# A minibinder against an RCK C-terminal domain-containing protein

The binder covered a surface made mostly of β-strands, together with a few loop residues and an arginine from a helix. This surface belonged to an RCK C-terminal domain-containing protein from Archangium gephyra, and the sequence used may be just one domain of it. All structures and binding effects here were computed, not measured, and may be mistaken.

Target sequence: MQSSTELPNGYALAELRVPEHAAGKSLQELRLRQTHGLNVVAIQHRGVVNEPIPEAMLCAGEVLLVAGRGERVAALARLWDPER

Starting binder, 93 residues: QSEKEKLLQKLLENLMAVFADEFADEEDDDNGSKTTATITIKIKFKGNGKEYEFNFNAKITISAEVAEIIEENPDEMQEYMQKAGKFLAKRLA

Structure prediction before any mutation:
Amino acid sequence: MQSSTELPNGYALAELRVPEHAAGKSLQELRLRQTHGLNVVAIQHRGVVNEPIPEAMLCAGEVLLVAGRGERVAALARLWDPER
Amino acid sequence: QSEKEKLLQKLLENLMAVFADEFADEEDDDNGSKTTATITIKIKFKGNGKEYEFNFNAKITISAEVAEIIEENPDEMQEYMQKAGKFLAKRLA
């Protein structure tokens, strides 16, 4: 399900599936902007796209729509790869 | 349908603010003067056999320097918003 599109100035917009080890944490607890340089734009839950709610707990299988530099997107995608 | 278009507009407004904020973080973290910039963008695109047209007026608080950079790169912001809009519209349909 992960997909991405290139944006100007080296930025990307991508879909990242929430892995089991990140489930149970909120967007606030993950600190994606501070730690990974990524901003969550939207979240897809059970096929429905909604605004992110910082304090709401994430479920495995939810998809985060994130924006940031392409290298940062790729790094987090590798970290969240279930084959690791 | 009208709710999906309102959501898409809101998400795109959030993206516009993210893009402007990334410019501010990358250029300079100045604690001095700030200004409220109004970004006005009109976007048209097609998705899922449907045409979308959105007008955005977003107020963001940024340094005068960052506001000038955005003003100097109008095509870049427009392209950013059009690509993001097509990407998001496919997910909302």

The binder's helix 1 lay across target R33, N39, V41 and E51, while helix 3 covered the target's N-terminal stretch, including L7, P8 and L13. Each mutant was compared with the parent sequence, meaning the best design at that point.

## Helix 1 and the following loop

L7A shortened a binder leucine that only grazed target V49 and E51. The mutant was predicted to lose affinity and was set aside. Its pose was too uncertain to support a structural explanation.

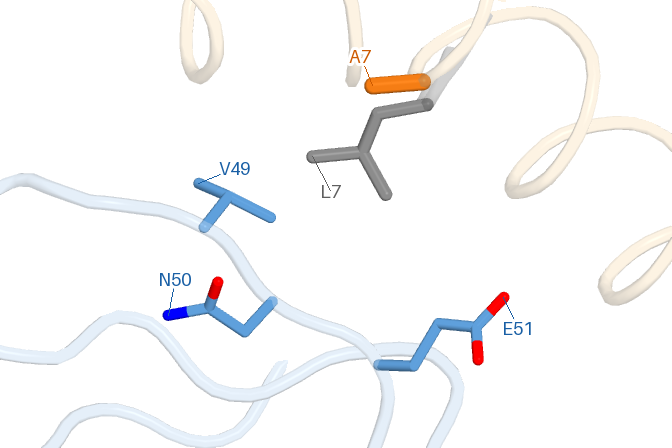
L7A near target V49, N50 and E51, with the old side chain gray, the new one orange and target residues blue. The close-ups each come from a single predicted structure, whose polar contacts are dashed; a bond that most other predictions lack is treated as absent in the text.

V18F put an aromatic ring in place of a valine that rested against target N39. In the model, it appeared to leave the binder better at binding, and it became the parent sequence. The ring reached target Y11, R33, A67 and G68 as well as N39, probably filling space that valine had left open. Elsewhere, binder N14 gained a hydrogen bond to target N39, and binder Y80 gained one to the backbone of target P8.

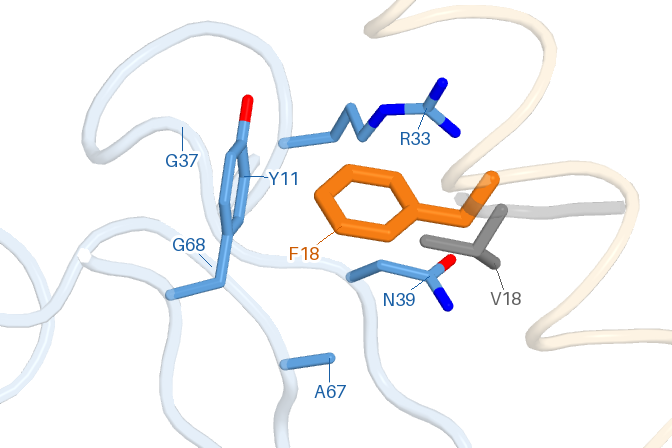
V18F among target Y11, R33, G37, N39, A67 and G68.

L7A was then made in the new parent sequence, where the leucine lightly brushed target V49, N50 and E51. The predicted change in binding was a decrease, so leucine stayed. Alanine held no lasting contact with the target. Leucine's light touch may have mattered, or it may have supported the binder's own fold.

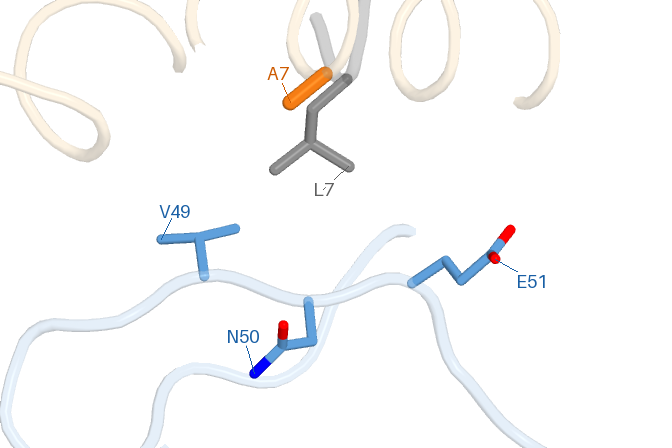
L7A beside target V49, N50 and E51.

E22D shortened a glutamate that lay against target Y11 and hydrogen-bonded to it. This mutant was expected to lose affinity and was dropped. Aspartate kept both interactions, but binder L15, F18 and Y80 lost contact with target V41, Y11 and L7, respectively. Holding the tyrosine with a shorter side chain may have disturbed the surrounding fit.

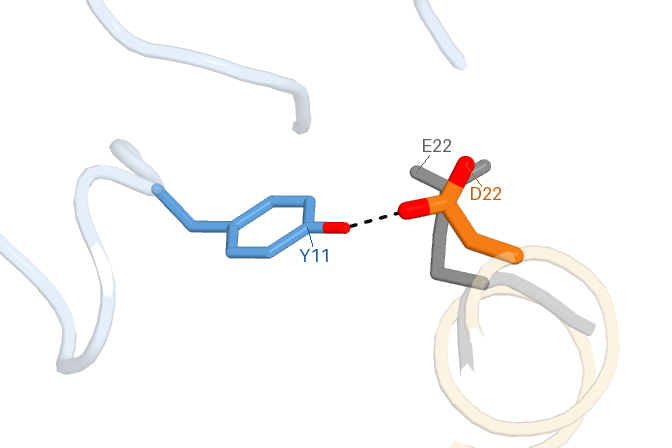
E22D beside target Y11.

D21E lengthened an aspartate that formed a salt bridge with target R33. The modelled binder appeared to bind better, and the substitution was carried forward. The salt bridge remained, while binder L15 lost its packing against target V41, as did binder R91 against target E15. The contacts did not explain the gain, although glutamate may have reached the arginine with less strain.

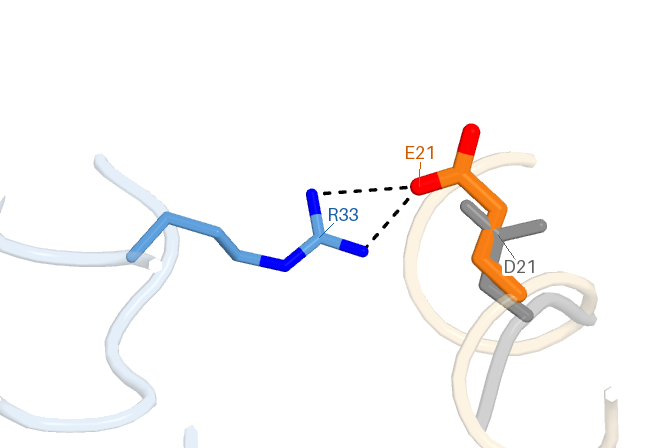
D21E beside target R33.

D29A removed a charge from a binder loop position that had no stable contact with the target. Computed binding showed essentially no change, and the parent sequence was kept. Alanine also stayed clear of the target. A salt bridge appeared between binder E26 and target R69, without evident benefit.

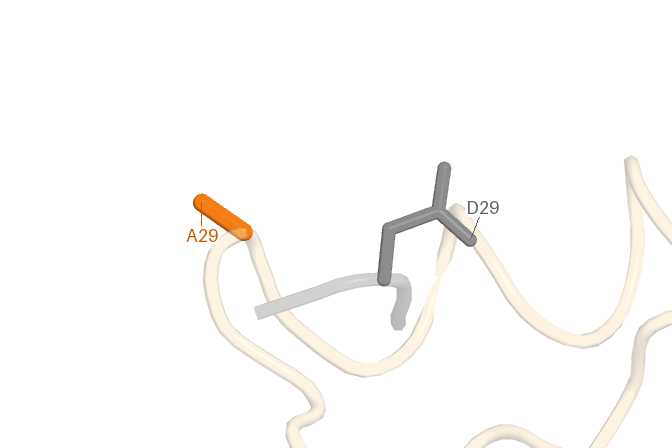
D29A, with the old binder laid onto the new pose and no target residue near enough to draw.

F18D exchanged the ring lying against target R33, N39, A67 and G68 for a small acid. The mutant was predicted to lose a great deal of affinity and was discarded. Aspartate touched only target N39 and formed no salt bridge with nearby R33. Like the valine comparison, this suggested that the patch favored broad nonpolar coverage, and stripping water from a carboxylate may have added a further cost.

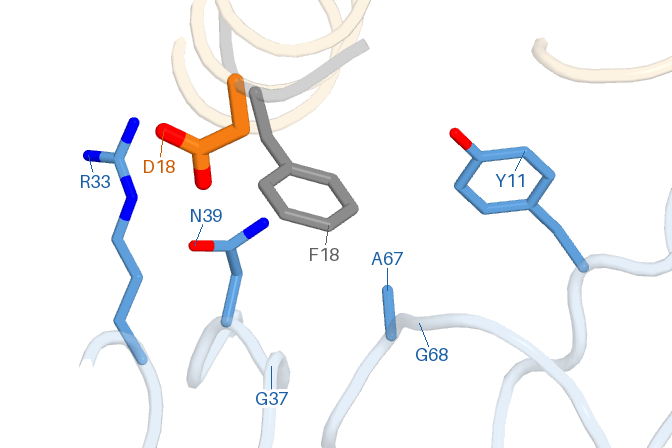
F18D among target Y11, R33, G37, N39, A67 and G68.

E22Y placed an aromatic side chain where glutamate hydrogen-bonded to target Y11. In the model, it left the binder far worse at binding, so glutamate stayed. The new tyrosine still touched target Y11 but hydrogen-bonded to the backbone of target G37 instead, and binder F87 lost contact with target E15. The ring was probably a poor substitute for a flexible, charged partner to target Y11.

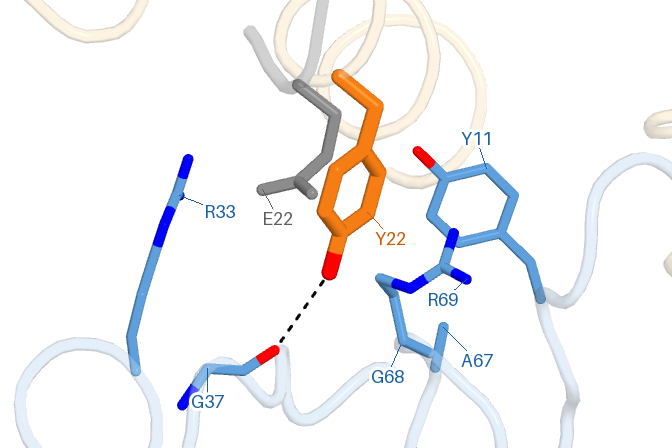
E22Y with target Y11, R33, G37, A67, G68 and R69.

## Helix 3 and the target's N-terminal stretch

F87I replaced a ring that spread over target S4, T5, L13, A14 and E15. The predicted effect on binding was negligible, and the parent sequence stood. Isoleucine kept only target T5 and L13, which suggested that nonpolar contact there supplied much of what this position contributed.

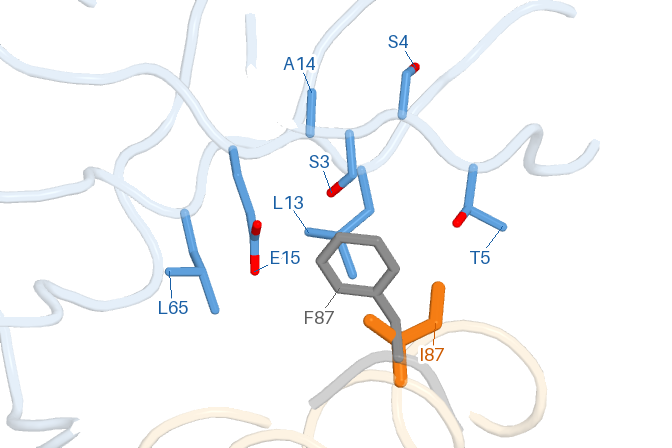
F87I with target S3, S4, T5, L13, A14, E15 and L65.

Y80F removed the hydroxyl from a tyrosine that touched target P8 and Y11 and hydrogen-bonded to the P8 backbone. The mutant was computed to lose affinity and was not kept. Phenylalanine settled against target L7 and P8 without the hydrogen bond, suggesting that a ring alone was not enough.

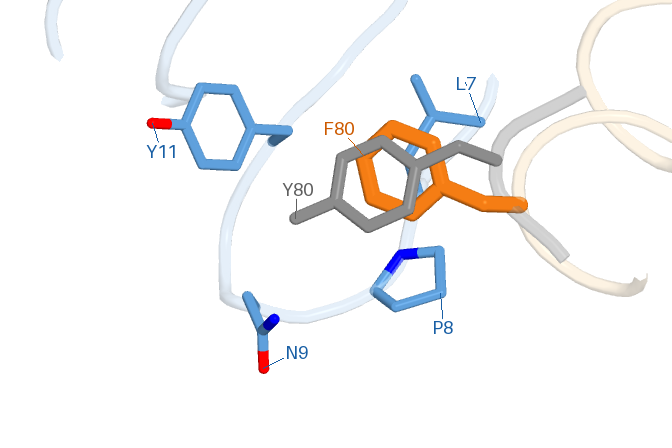
Y80F beside target L7, P8, N9 and Y11.

Y80V put a small branched side chain in place of the same tyrosine at target P8 and Y11. It appeared to leave the modelled binder worse at binding, and tyrosine was retained. Valine touched only target P8, and probably lacked both the reach and the polar tip that suited this site.

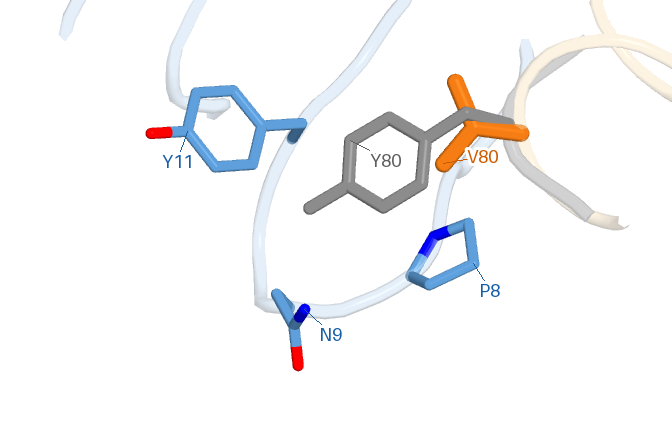
Y80V beside target P8, N9 and Y11.

## Helix 1 and the binder's first strand

L11W enlarged a helix 1 leucine that sat against target A42 and E51. Predicted binding decreased, and the substitution was dropped. Tryptophan contacted target V41, A42 and V49, while binder L92 lost target V49 and binder R91 lost target L65. The bulky indole may have crowded the end of helix 3.

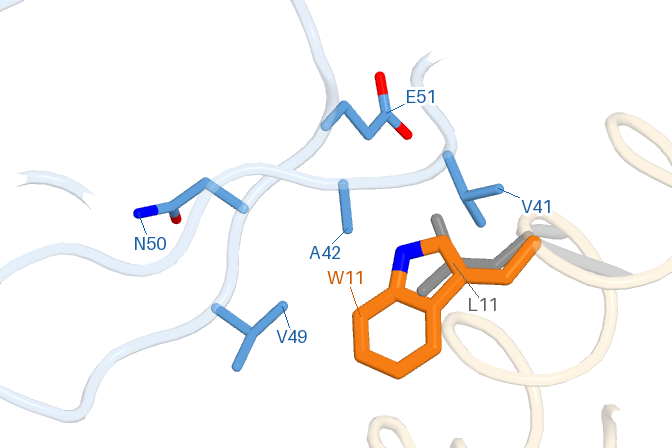
L11W among target V41, A42, V49, N50 and E51.

I43V trimmed a residue in the binder's first strand that made no persistent target contact. The mutant was predicted to gain affinity and became the parent sequence. Valine made no such contact either. The salt bridge from binder E26 to target R69 appeared again, but it had brought no gain with D29A, so the contacts left this result unexplained.

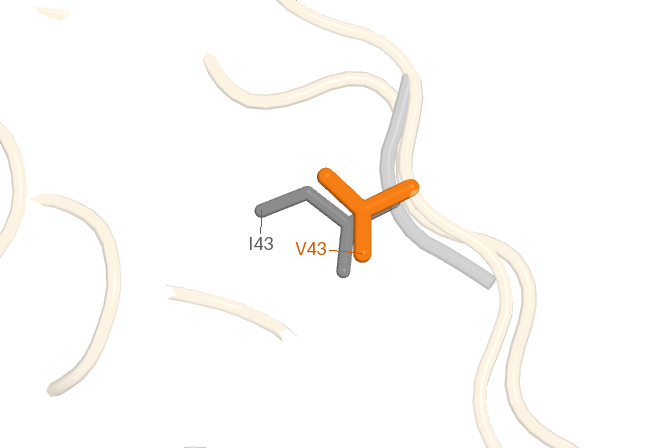
I43V, with no target residue near enough to draw.

K10R and F19Y were made together in helix 1, where the lysine formed a salt bridge with target E51 and the phenylalanine touched target L7 and Y11. In the model, the pair appeared to improve binding, and both were carried forward. Arginine kept the salt bridge, and the new tyrosine touched only target Y11. Binder L88 gained contact with target L13, while binder Y80 lost its contact with target Y11 and a hydrogen bond to target N9. Binder E26 also parted from target R69. Neither substitution was tested alone, so neither could be given the credit.

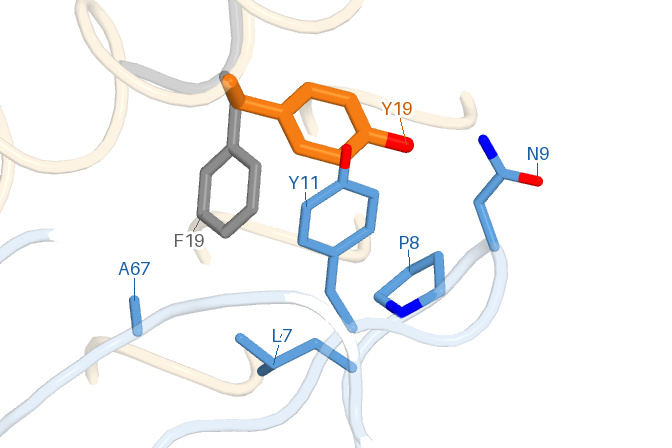
F19Y with target L7, P8, N9, Y11 and A67.

## Around target P8 and Y11

Y80L replaced the helix 3 tyrosine, which now rested on target L7 and P8. The computed change in binding was a decrease, so tyrosine stayed. Leucine touched the same residues, although binder L15 lost target V41. Tyrosine showed no hydrogen bond to the target in this parent sequence, so that bond could not fully explain the preference, and its overall shape may also have counted.

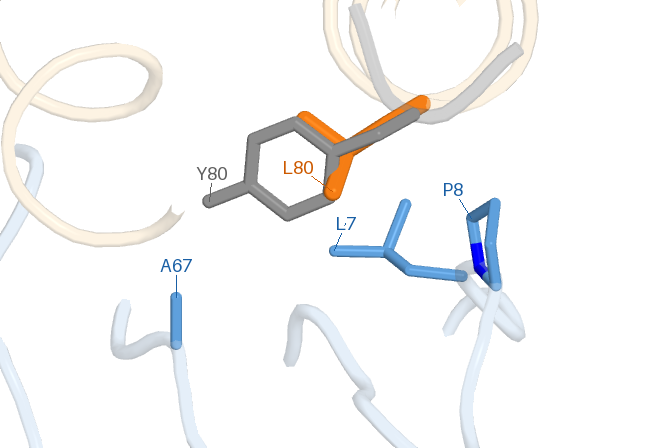
Y80L beside target L7, P8 and A67.

E22S put a short, neutral side chain in place of the glutamate bonded to target Y11. The mutant was expected to lose affinity and was set aside. Serine still touched target Y11 but made no hydrogen bond to it. Together with E22D and E22Y, this suggested that both the length and the carboxylate of glutamate mattered.

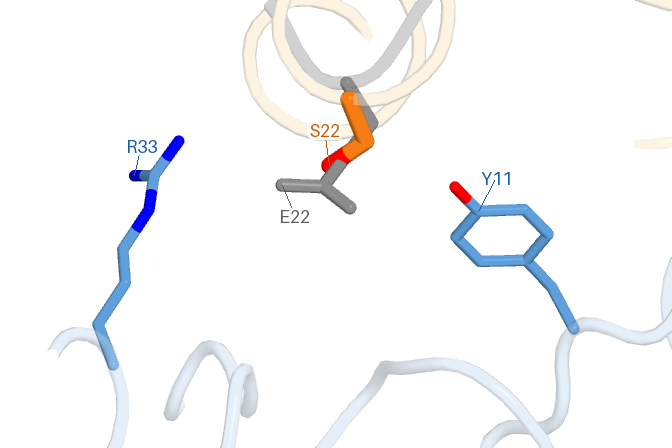
E22S beside target Y11 and R33.

## The whole interface

The best design carried K10R, V18F, F19Y, D21E and I43V. It was predicted to bind far better than the starting binder, and its interface was modelled with confidence.

Final binder: QSEKEKLLQRLLENLMAFYAEEFADEEDDDNGSKTTATITIKVKFKGNGKEYEFNFNAKITISAEVAEIIEENPDEMQEYMQKAGKFLAKRLA

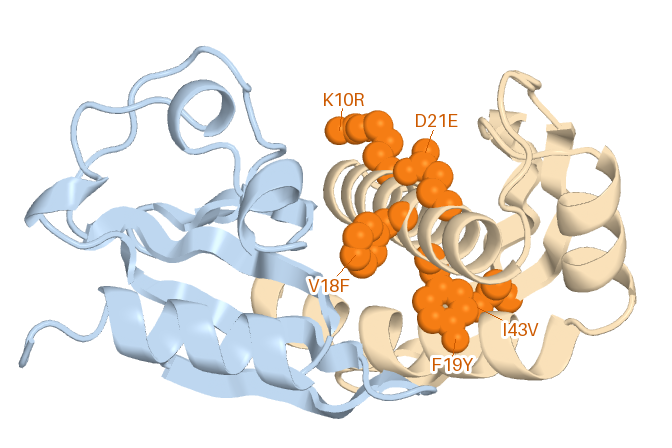
The final complex, with the target pale blue, the binder pale orange and side chains that differ from the start as orange spheres.

On binder helix 1, the predictions favored phenylalanine at 18 to cover target R33, N39, A67 and G68, with glutamates at 21 and 22 to meet target R33 and Y11. They also favored leucine at binder positions 7 and 11 and, as a pair, arginine at 10 facing target E51 with tyrosine at 19 facing target Y11. On helix 3, tyrosine was preferred at 80 beside target P8, whereas 87 accepted either phenylalanine or isoleucine over target T5 and L13. Away from the interface, valine was preferred to isoleucine at binder position 43.

The changes to avoid in the binder, according to the predictions, were above all a small acid at 18 and a tyrosine at 22. Shorter side chains at 22, alanine at 7, tryptophan at 11 and purely nonpolar replacements at 80 were also disfavored.